The binder covers a patch near the N-terminus of an Fe-S cluster protein from the Parcubacteria group. This surface consists of one face of a helix, the loop that follows it, and a few residues from farther along the chain, and it mixes hydrophobic side chains with arginines.

Target sequence: MDLYQQNILDYYRHPRCNQKITEANYSAEVSNPLCGDRIEIYLQTSGDKIKQAVWQGEGCVLSLAAADMLAEYLQNKSLTAIDTIDKDWIIKTLGVNPSPSRLKCALLPLEALKKSLANN

The binder is an antibody Fv, with this starting sequence: VH: QVQLQQSGPRLVRPSQTLSLTCAISGDSLSSSGVYSSWIRQSPSRGLEWLGRTYYNYRWRNEYAVSVKSRITVNPDTSRNQFTLQLNSVTPEDTALYYCARGGPESPDIDLAYWGQGTLVTVSS VL: QSALTQPASVSGSPGQSITISCTGTSSDILLLLLLTWYQQHPDKAPKVLLYYVSKRPSGVSSRFSGSKSGNTASLTISGLQAEDQADYHCSSELSRTKYVFGGGTKLTVL

Backbone model:
């Protein structure tokens, strides 16, 4: 098992940001009805700065690992940092090249993040 | 050395609650990210994972869909033990019940240490 | 029906190598990364032989090795010995609420 796979499993098994906050400025939930995955993203901000990013949900290893890596990255970042996060960012951060069906699982947290900004 | 010691009744009547306890020695129940799990084994269904509890910023529980409506797994940090509570049992819940746990030296092995097993019979 | 399928039985003679398969019903490559093999002697709790497909815990003989190809994981026991006669189970975590075991394989040493 290579270092990228070990890192994915570490975030899946020992998440840093898997919690809910009651005072989020941005939040959204997305789901994948095909596999039953569901990701909720919560951002608490002060001005343009993300003070806290957290997530909750259910899903496969790749979906939950990506959610936690994304939330951890966003801590103390400007909201404009979200503009640089796309499919390629997720693939590079995971360090694997998933199949098309697994890629949809991996992108669910990004979908939730983008939706949370659209909802406000 | 991590050891798990099980206790609880071996005979339970239908519709009642099955309760088992697993005492941990050689490690703390609240070690971050270490799963404390219940598994049962029967001739008809083999090994069956029931659920687990663990601490990760808060206590968390995860239960198998097949028993989710009837199961509770509770940590007891003061006694360094965790319990299985299975409500509304039927004869199909007759099985050998195991507790199992990860370890402080091998956190990537979820079921590294097993209790001795408790054969629970559900019968009138 | 289990998401992990094992043959019901396998047999071999002392000194031979044997292989026990564990096949998932999904082609999800990450499904097999969390794959664990257990040995269970009669009246005993299961004991971990391999985790993460092929990693051996301290104290487990190097005669036990693991591999995967596609959606099938394999446990290989080389230099078969009488004490290897036992049941062998695979398991994997498919999700937070779905930790599954294969049906088990009874190994007979002839």
């Amino acid at each position: 098992m290579d270092l990228y796979q070990q890192n994915i499993l570490d975030y899946y098994r020992h998440p840093r940001c898997n919690q809910k906050i009651t005072e989020a400025n941005y939040s959204a939930e997305v789901s994948n009805p095909l596999c039953g995955d569901r990701i909720e993203i919560y951002l608490q901000t002060s001005g343009d700065k993300i003070k806290q990013a957290v997530w909750q949900g259910e899903g496969c290893v790749l979906s939950l690992a990506a959610a936690d890596m994304l939330a951890e990255y966003l801590q103390n970042k400007s909201l404009t940092a979200i503009d640089t996060i796309d499919k390629d960012w997720i693939i590079k951060t995971l360090g694997v090249n998933p199949s098309p069906s697994r890629l949809k699982c991996a992108l669910l947290p990004l979908e939730a993040l983008k939706k949370s900004l659209a909802n406000n | 050395q991590v050891q798990l010691q099980q206790s609880g009744p071996r005979l339970v009547r239908p519709s009642q609650t099955l309760s088992l306890t697993c005492a941990i020695s050689g490690d703390s129940l609240s070690s971050s990210g270490v799963y404390s799990s219940w598994i049962r084994q029967s001739p008809s269904r083999g090994l069956e994972w029931l659920g687990r509890t663990y601490y990760n910023y808060r206590w968390r529980n995860e239960y198998a869909v097949s028993v989710k409506s009837r199961i509770t797994v509770n940590p007891d940090t003061s006694r360094n033990q965790f319990t299985l509570q299975l409500n509304s049992v039927t004869p199909e819940d007759t099985a050998l019940y195991y507790c199992a746990r990860g370890g402080p030296e091998s956190p990537d092995i979820d079921l590294a240490y097993w209790g001795q097993g408790t054969l629970v019979t559900v019968s009138s | 029906q289990s998401a992990l399928t094992q043959p019901a039985s396998v047999s071999g003679s002392p000194g031979q190598s044997i292989t026990i398969s564990c096949t998932g019903t999904s082609s999800d490559i990450l499904l097999l990364l969390l794959l664990t093999w257990y040995q269970q002697h009669p009246d005993k709790a299961p004991k971990v032989l391999l985790y993460y497909v092929s990693k051996r815990p301290s104290g487990v003989s190097s005669r036990f090795s693991g591999s995967k190809s596609g959606n099938t994981a394999s446990l290989t026991i080389s230099g078969l010995q009488a004490e290897d006669q036992a049941d062998y189970h695979c398991s994997s975590e498919l999700s937070r609420t779905k930790y599954v075991f294969g049906g088990g394989t009874k190994l007979t040493v002839l």

All structures here are computed, and every statement about binding is a prediction drawn from a modeled interface, not a measurement. Numbering runs sequentially along each chain and follows no antibody scheme. Each design makes one substitution in the reference, the best design so far, and is compared with it.

Heavy-chain N56, in CDR-H2, only grazes target P15. Can N56->S be regarded as beneficial for engagement of the target?

Result: No, it is predicted to be inconsequential, and the reference stands. Serine makes no steady contact, but the asparagine probably has little to lose.

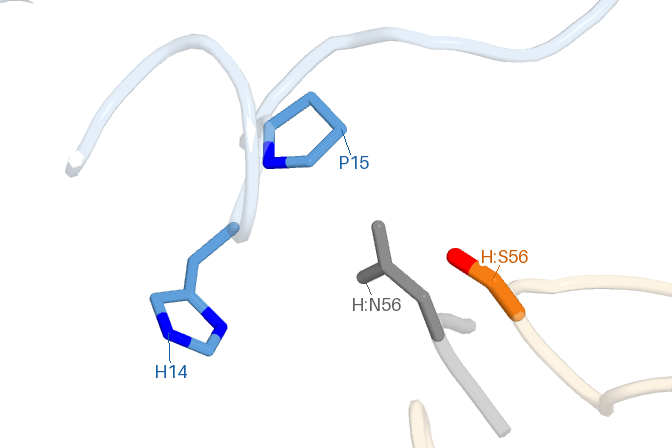
Heavy-chain N56->S is shown beside target H14 and P15, with the old side chain gray, the new one orange and target residues blue. Dashes in these pictures mark polar contacts in a single prediction; the discussion ignores those that don't recur across predictions.

Light-chain L33, in CDR-L1, rests against target M1, Q5 and L9. Would L33->F be a gain or a loss for binding?

Result: Neither one, by prediction, so leucine stays. Phenylalanine keeps target M1 and Q5 but gives up L9, suggesting that either hydrophobic side chain covers this spot adequately.

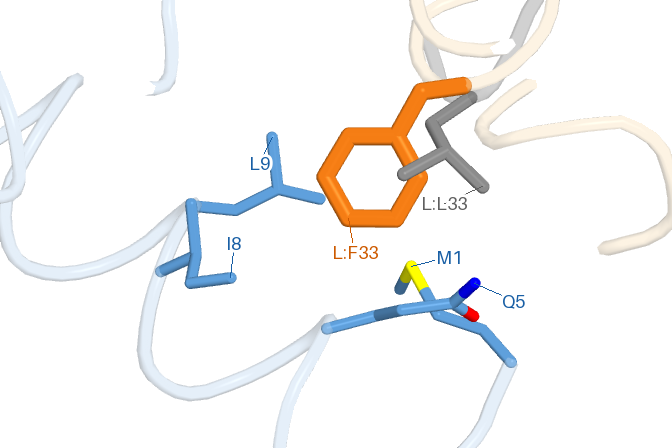
Light-chain L33->F is shown with target M1, Q5, I8 and L9.

Heavy-chain Y35, in CDR-H1, lightly touches target R13. Is it correct to say that the Y35->D variant outperforms the reference?

Result: Incorrect; it is predicted to underperform and is set aside. An acid near an arginine looks attractive, but the variant cannot be placed reliably on the target, so contacts offer no explanation.

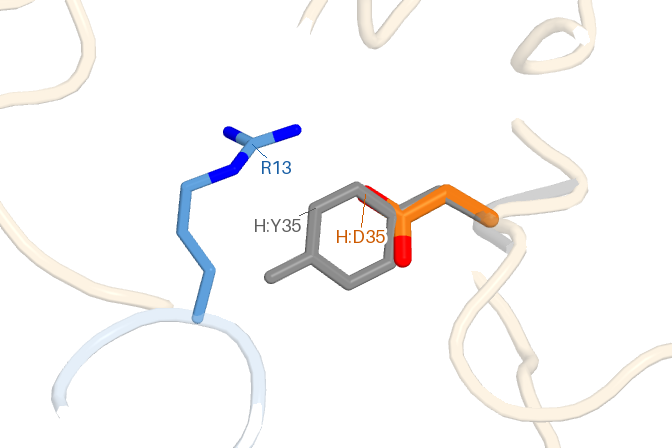
Heavy-chain Y35->D is laid onto the reference's pose, with target R13.

Back in CDR-H2, heavy-chain N56 has only its faint contact with target P15. True or false: does N56->Y make the antibody a weaker binder?

Result: False, it becomes a stronger binder in the prediction, and this design is the new reference. Tyrosine lies against target H14 and P15 and hydrogen-bonds to the P15 backbone. Its ring and hydroxyl likely span a gap that asparagine and serine are too short to fill.

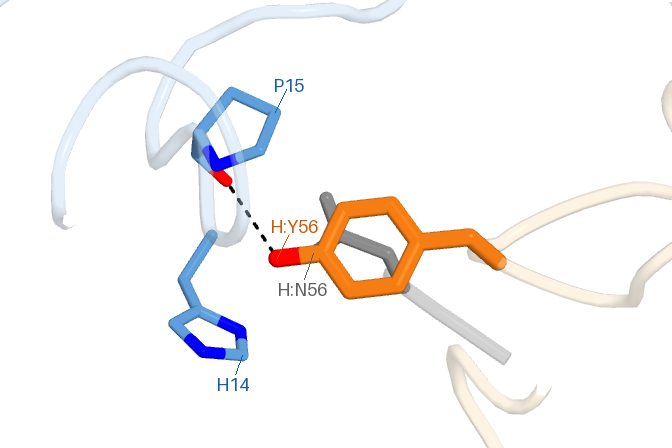
Heavy-chain N56->Y is shown with target H14 and P15.

Light-chain L34, in CDR-L1, sits against L9 on the target helix. Can L34->F be regarded as beneficial?

Result: No, it is predicted to be severely detrimental, and leucine is retained. No dependable bound arrangement emerges. A rigid ring may be too bulky here, though there are no reliable contacts to confirm that.

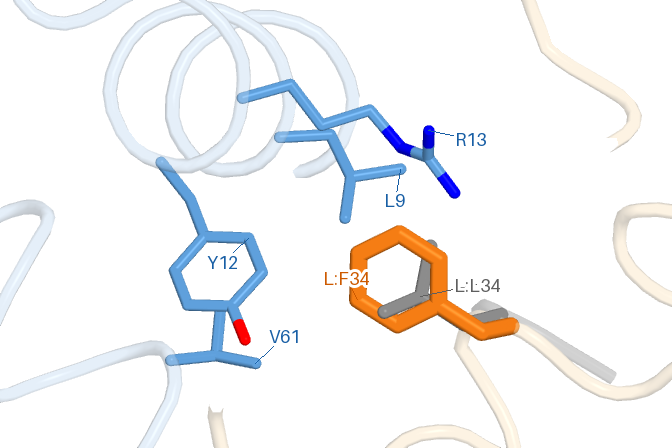
Light-chain L34->F is shown with target L9, Y12, R13 and V61.

Light-chain L31, also in CDR-L1, has no lasting contact with the target. Would L31->D be a gain or a loss for binding?

Result: A predicted gain, and it is carried forward. Aspartate forms a salt bridge with target R102. The benefit probably comes from replacing an idle hydrophobic group with a charge that complements the nearby arginine.

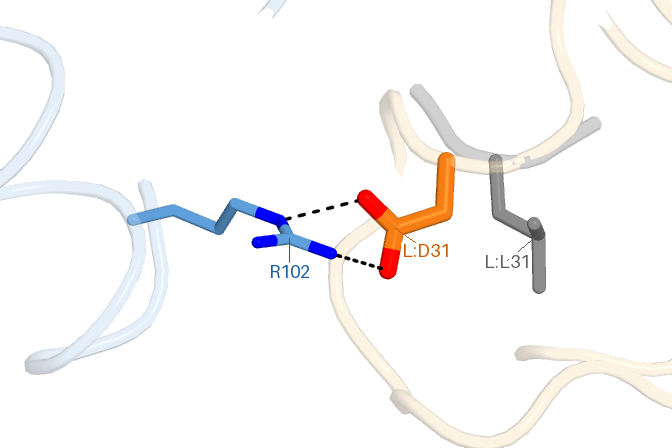
Light-chain L31->D is shown with target R102.

Light-chain Y52, in CDR-L2, leans on target M1 and L9. Is it correct to say that the Y52->N variant outperforms the reference?

Result: Incorrect; its predicted binding is weaker, so tyrosine stays. Asparagine still meets target M1 but loses L9. A short polar side chain may cover this largely hydrophobic spot poorly.

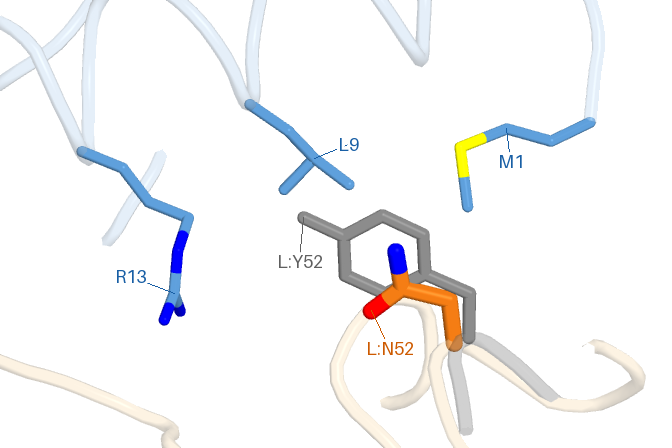
Light-chain Y52->N is shown with target M1, L9 and R13.

Heavy-chain R58, in CDR-H2, brushes target N18 and Q56. True or false: does R58->Y weaken binding?

Result: False, modeled binding strengthens, and the substitution joins the reference. Tyrosine settles against target K20 and hydrogen-bonds to target Q56, while light-chain Y52 gains contact with target R13. A neutral ring plausibly suits the lysine's hydrocarbon stem better than another positive side chain does.

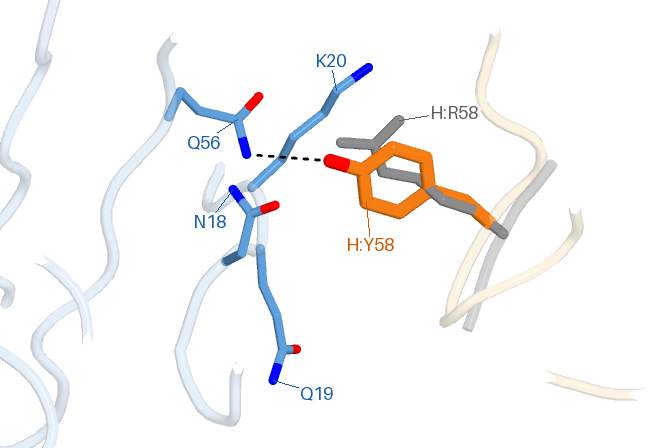
Heavy-chain R58->Y is shown with target N18, Q19, K20 and Q56.

Light-chain S95, in CDR-L3, makes glancing contact with target Y12, G59 and C60. Can S95->I be regarded as beneficial for engagement?

Result: No, it is computed to be detrimental, and serine is kept. Isoleucine presses against target G59 alone. A branched hydrophobic group may fit poorly so close to the target's backbone, where a small polar one is easily accommodated.

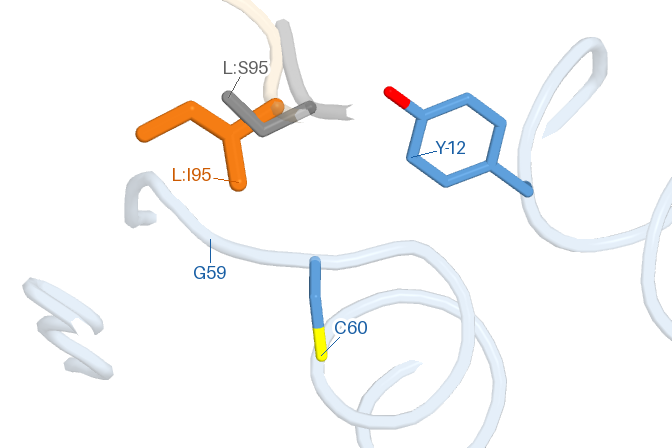
Light-chain S95->I is shown with target Y12, G59 and C60.

Heavy-chain Y35 still only skims target R13. Would Y35->K be a gain or a loss for binding?

Result: A gain in predicted binding, making this the reference. Lysine puts a positive charge near target R13, which would ordinarily repel it, so the direct contact does not explain the outcome. Elsewhere, heavy-chain Y57 gains a hydrogen bond to the backbone of target R16, and light-chain R96 gains one to target N18. The effect may be indirect: heavy-chain D108 and D110 could create surroundings that favor lysine and disfavor aspartate.

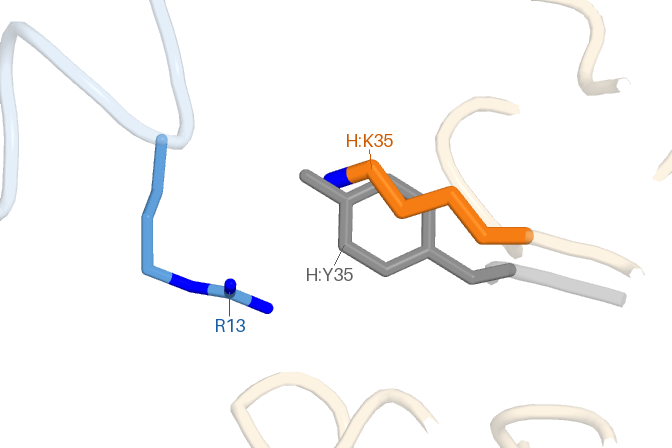
Heavy-chain Y35->K is shown with target R13.

Heavy-chain Y57, in CDR-H2, now hydrogen-bonds to the backbone of target R16 and rests on target Q19. Is it correct to say that the Y57->F variant outperforms the reference?

Result: Incorrect; predicted performance is on par, and the reference is unchanged. The hydrogen bond goes with the hydroxyl, but the ring lies against target R16 and Q19, and light-chain I29 picks up target V96. The added packing may offset the lost bond.

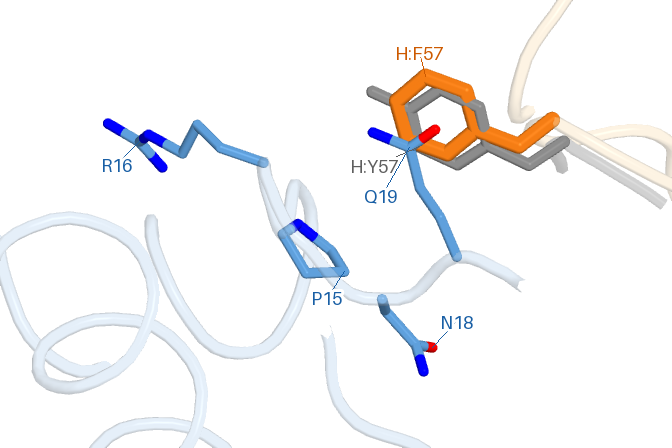
Heavy-chain Y57->F is shown with target P15, R16, N18 and Q19.

Light-chain Y52 now contacts target M1 and R13, with a hydrogen bond to the latter. True or false: does Y52->K make the antibody a weaker binder?

Result: False; its computed binding barely shifts, and tyrosine remains. Lysine only grazes target M1 and L9, and heavy-chain Y57 loses its bond to the target R16 backbone. The contacts do not explain why lysine is tolerated when asparagine is not, although its greater length may matter.

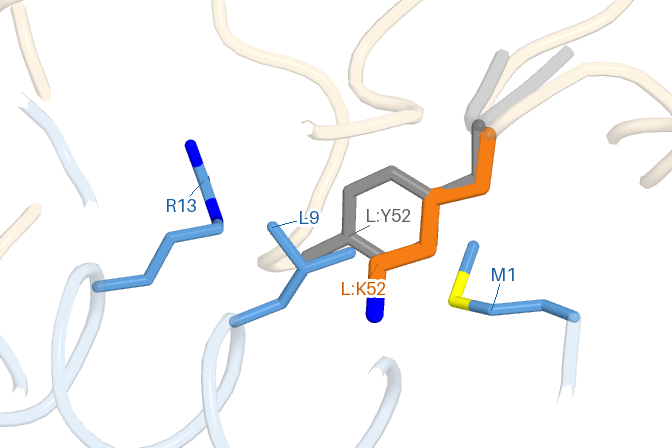
Light-chain Y52->K is shown with target M1, L9 and R13.

Heavy-chain R60, in CDR-H2, hydrogen-bonds to both the backbone and the side chain of target N18. Can R60->T be regarded as beneficial?

Result: No, the prediction is that it is detrimental, so arginine stays. Threonine holds no steady contact, probably because it lacks arginine's reach and multiple hydrogen-bond donors. Heavy-chain Y58 gains a bond to target N18, apparently without making up the difference.

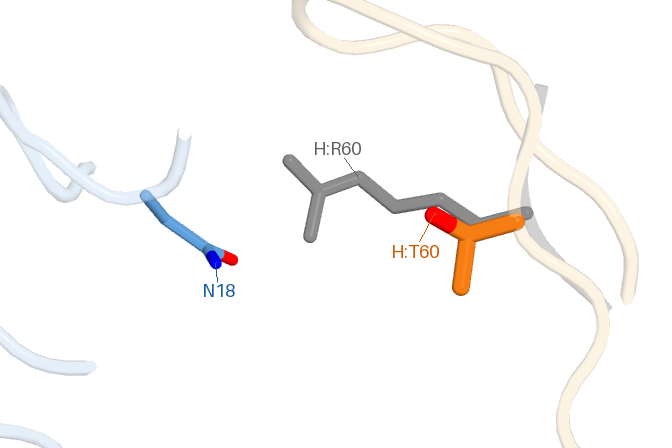
Heavy-chain R60->T is shown with target N18.

Heavy-chain I109, in CDR-H3, has marginal contact with target R13. Would I109->V be a gain or a loss for binding?

Result: Neither one is predicted, and isoleucine is kept. Valine's contact with target R13 is just as slight, so the removed carbon likely contributes little.

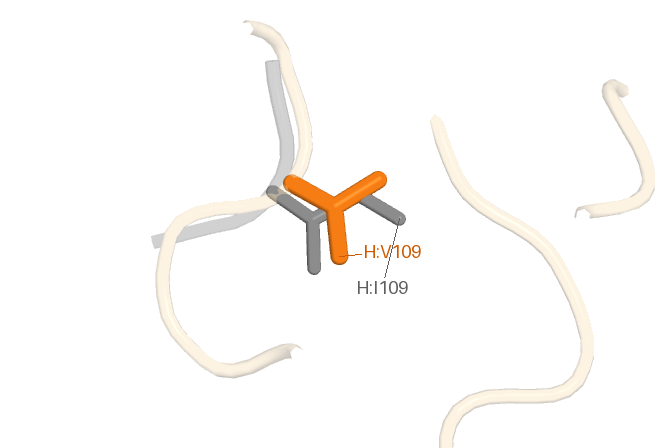
Heavy-chain I109->V is shown with no target residue close enough to be drawn.

The best design overall carries heavy-chain Y35->K, N56->Y and R58->Y together with light-chain L31->D. It is predicted to bind far better than the starting design, and its interface is modeled with confidence.

Final sequence: VH: QVQLQQSGPRLVRPSQTLSLTCAISGDSLSSSGVKSSWIRQSPSRGLEWLGRTYYYYYWRNEYAVSVKSRITVNPDTSRNQFTLQLNSVTPEDTALYYCARGGPESPDIDLAYWGQGTLVTVSS VL: QSALTQPASVSGSPGQSITISCTGTSSDILDLLLLTWYQQHPDKAPKVLLYYVSKRPSGVSSRFSGSKSGNTASLTISGLQAEDQADYHCSSELSRTKYVFGGGTKLTVL

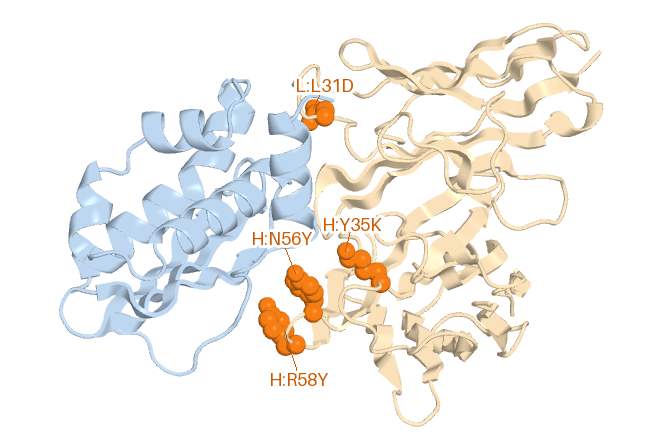
The whole final complex is shown with the target pale blue, the binder pale orange and the side chains that differ from the start as orange spheres.

Along the target loop from H14 to K20, the predictions favor large CDR-H2 side chains that can pack and form hydrogen bonds. These are tyrosines at heavy-chain 56 and 58, tyrosine or phenylalanine at heavy-chain 57, and arginine at heavy-chain 60 to reach target N18.

Over the target's N-terminus and helix, they favor hydrophobic cover: leucine at light-chain 34, leucine or phenylalanine at light-chain 33, and tyrosine at light-chain 52, where lysine is also tolerated. Light-chain E93 and R96 hydrogen-bond to target Y12 in the model, though neither is varied.

The target's arginines pair with acids. Aspartate is favored at light-chain 31 opposite target R102, and heavy-chain D108 and D110, both untested, form modeled salt bridges with target R13. Charge matching alone can mislead, however, since lysine is favored at heavy-chain 35 beside that same arginine.

The predictions argue against aspartate at heavy-chain 35, against adding bulk with phenylalanine at light-chain 34 or isoleucine at light-chain 95, and against shortening light-chain 52 to asparagine or heavy-chain 60 to threonine.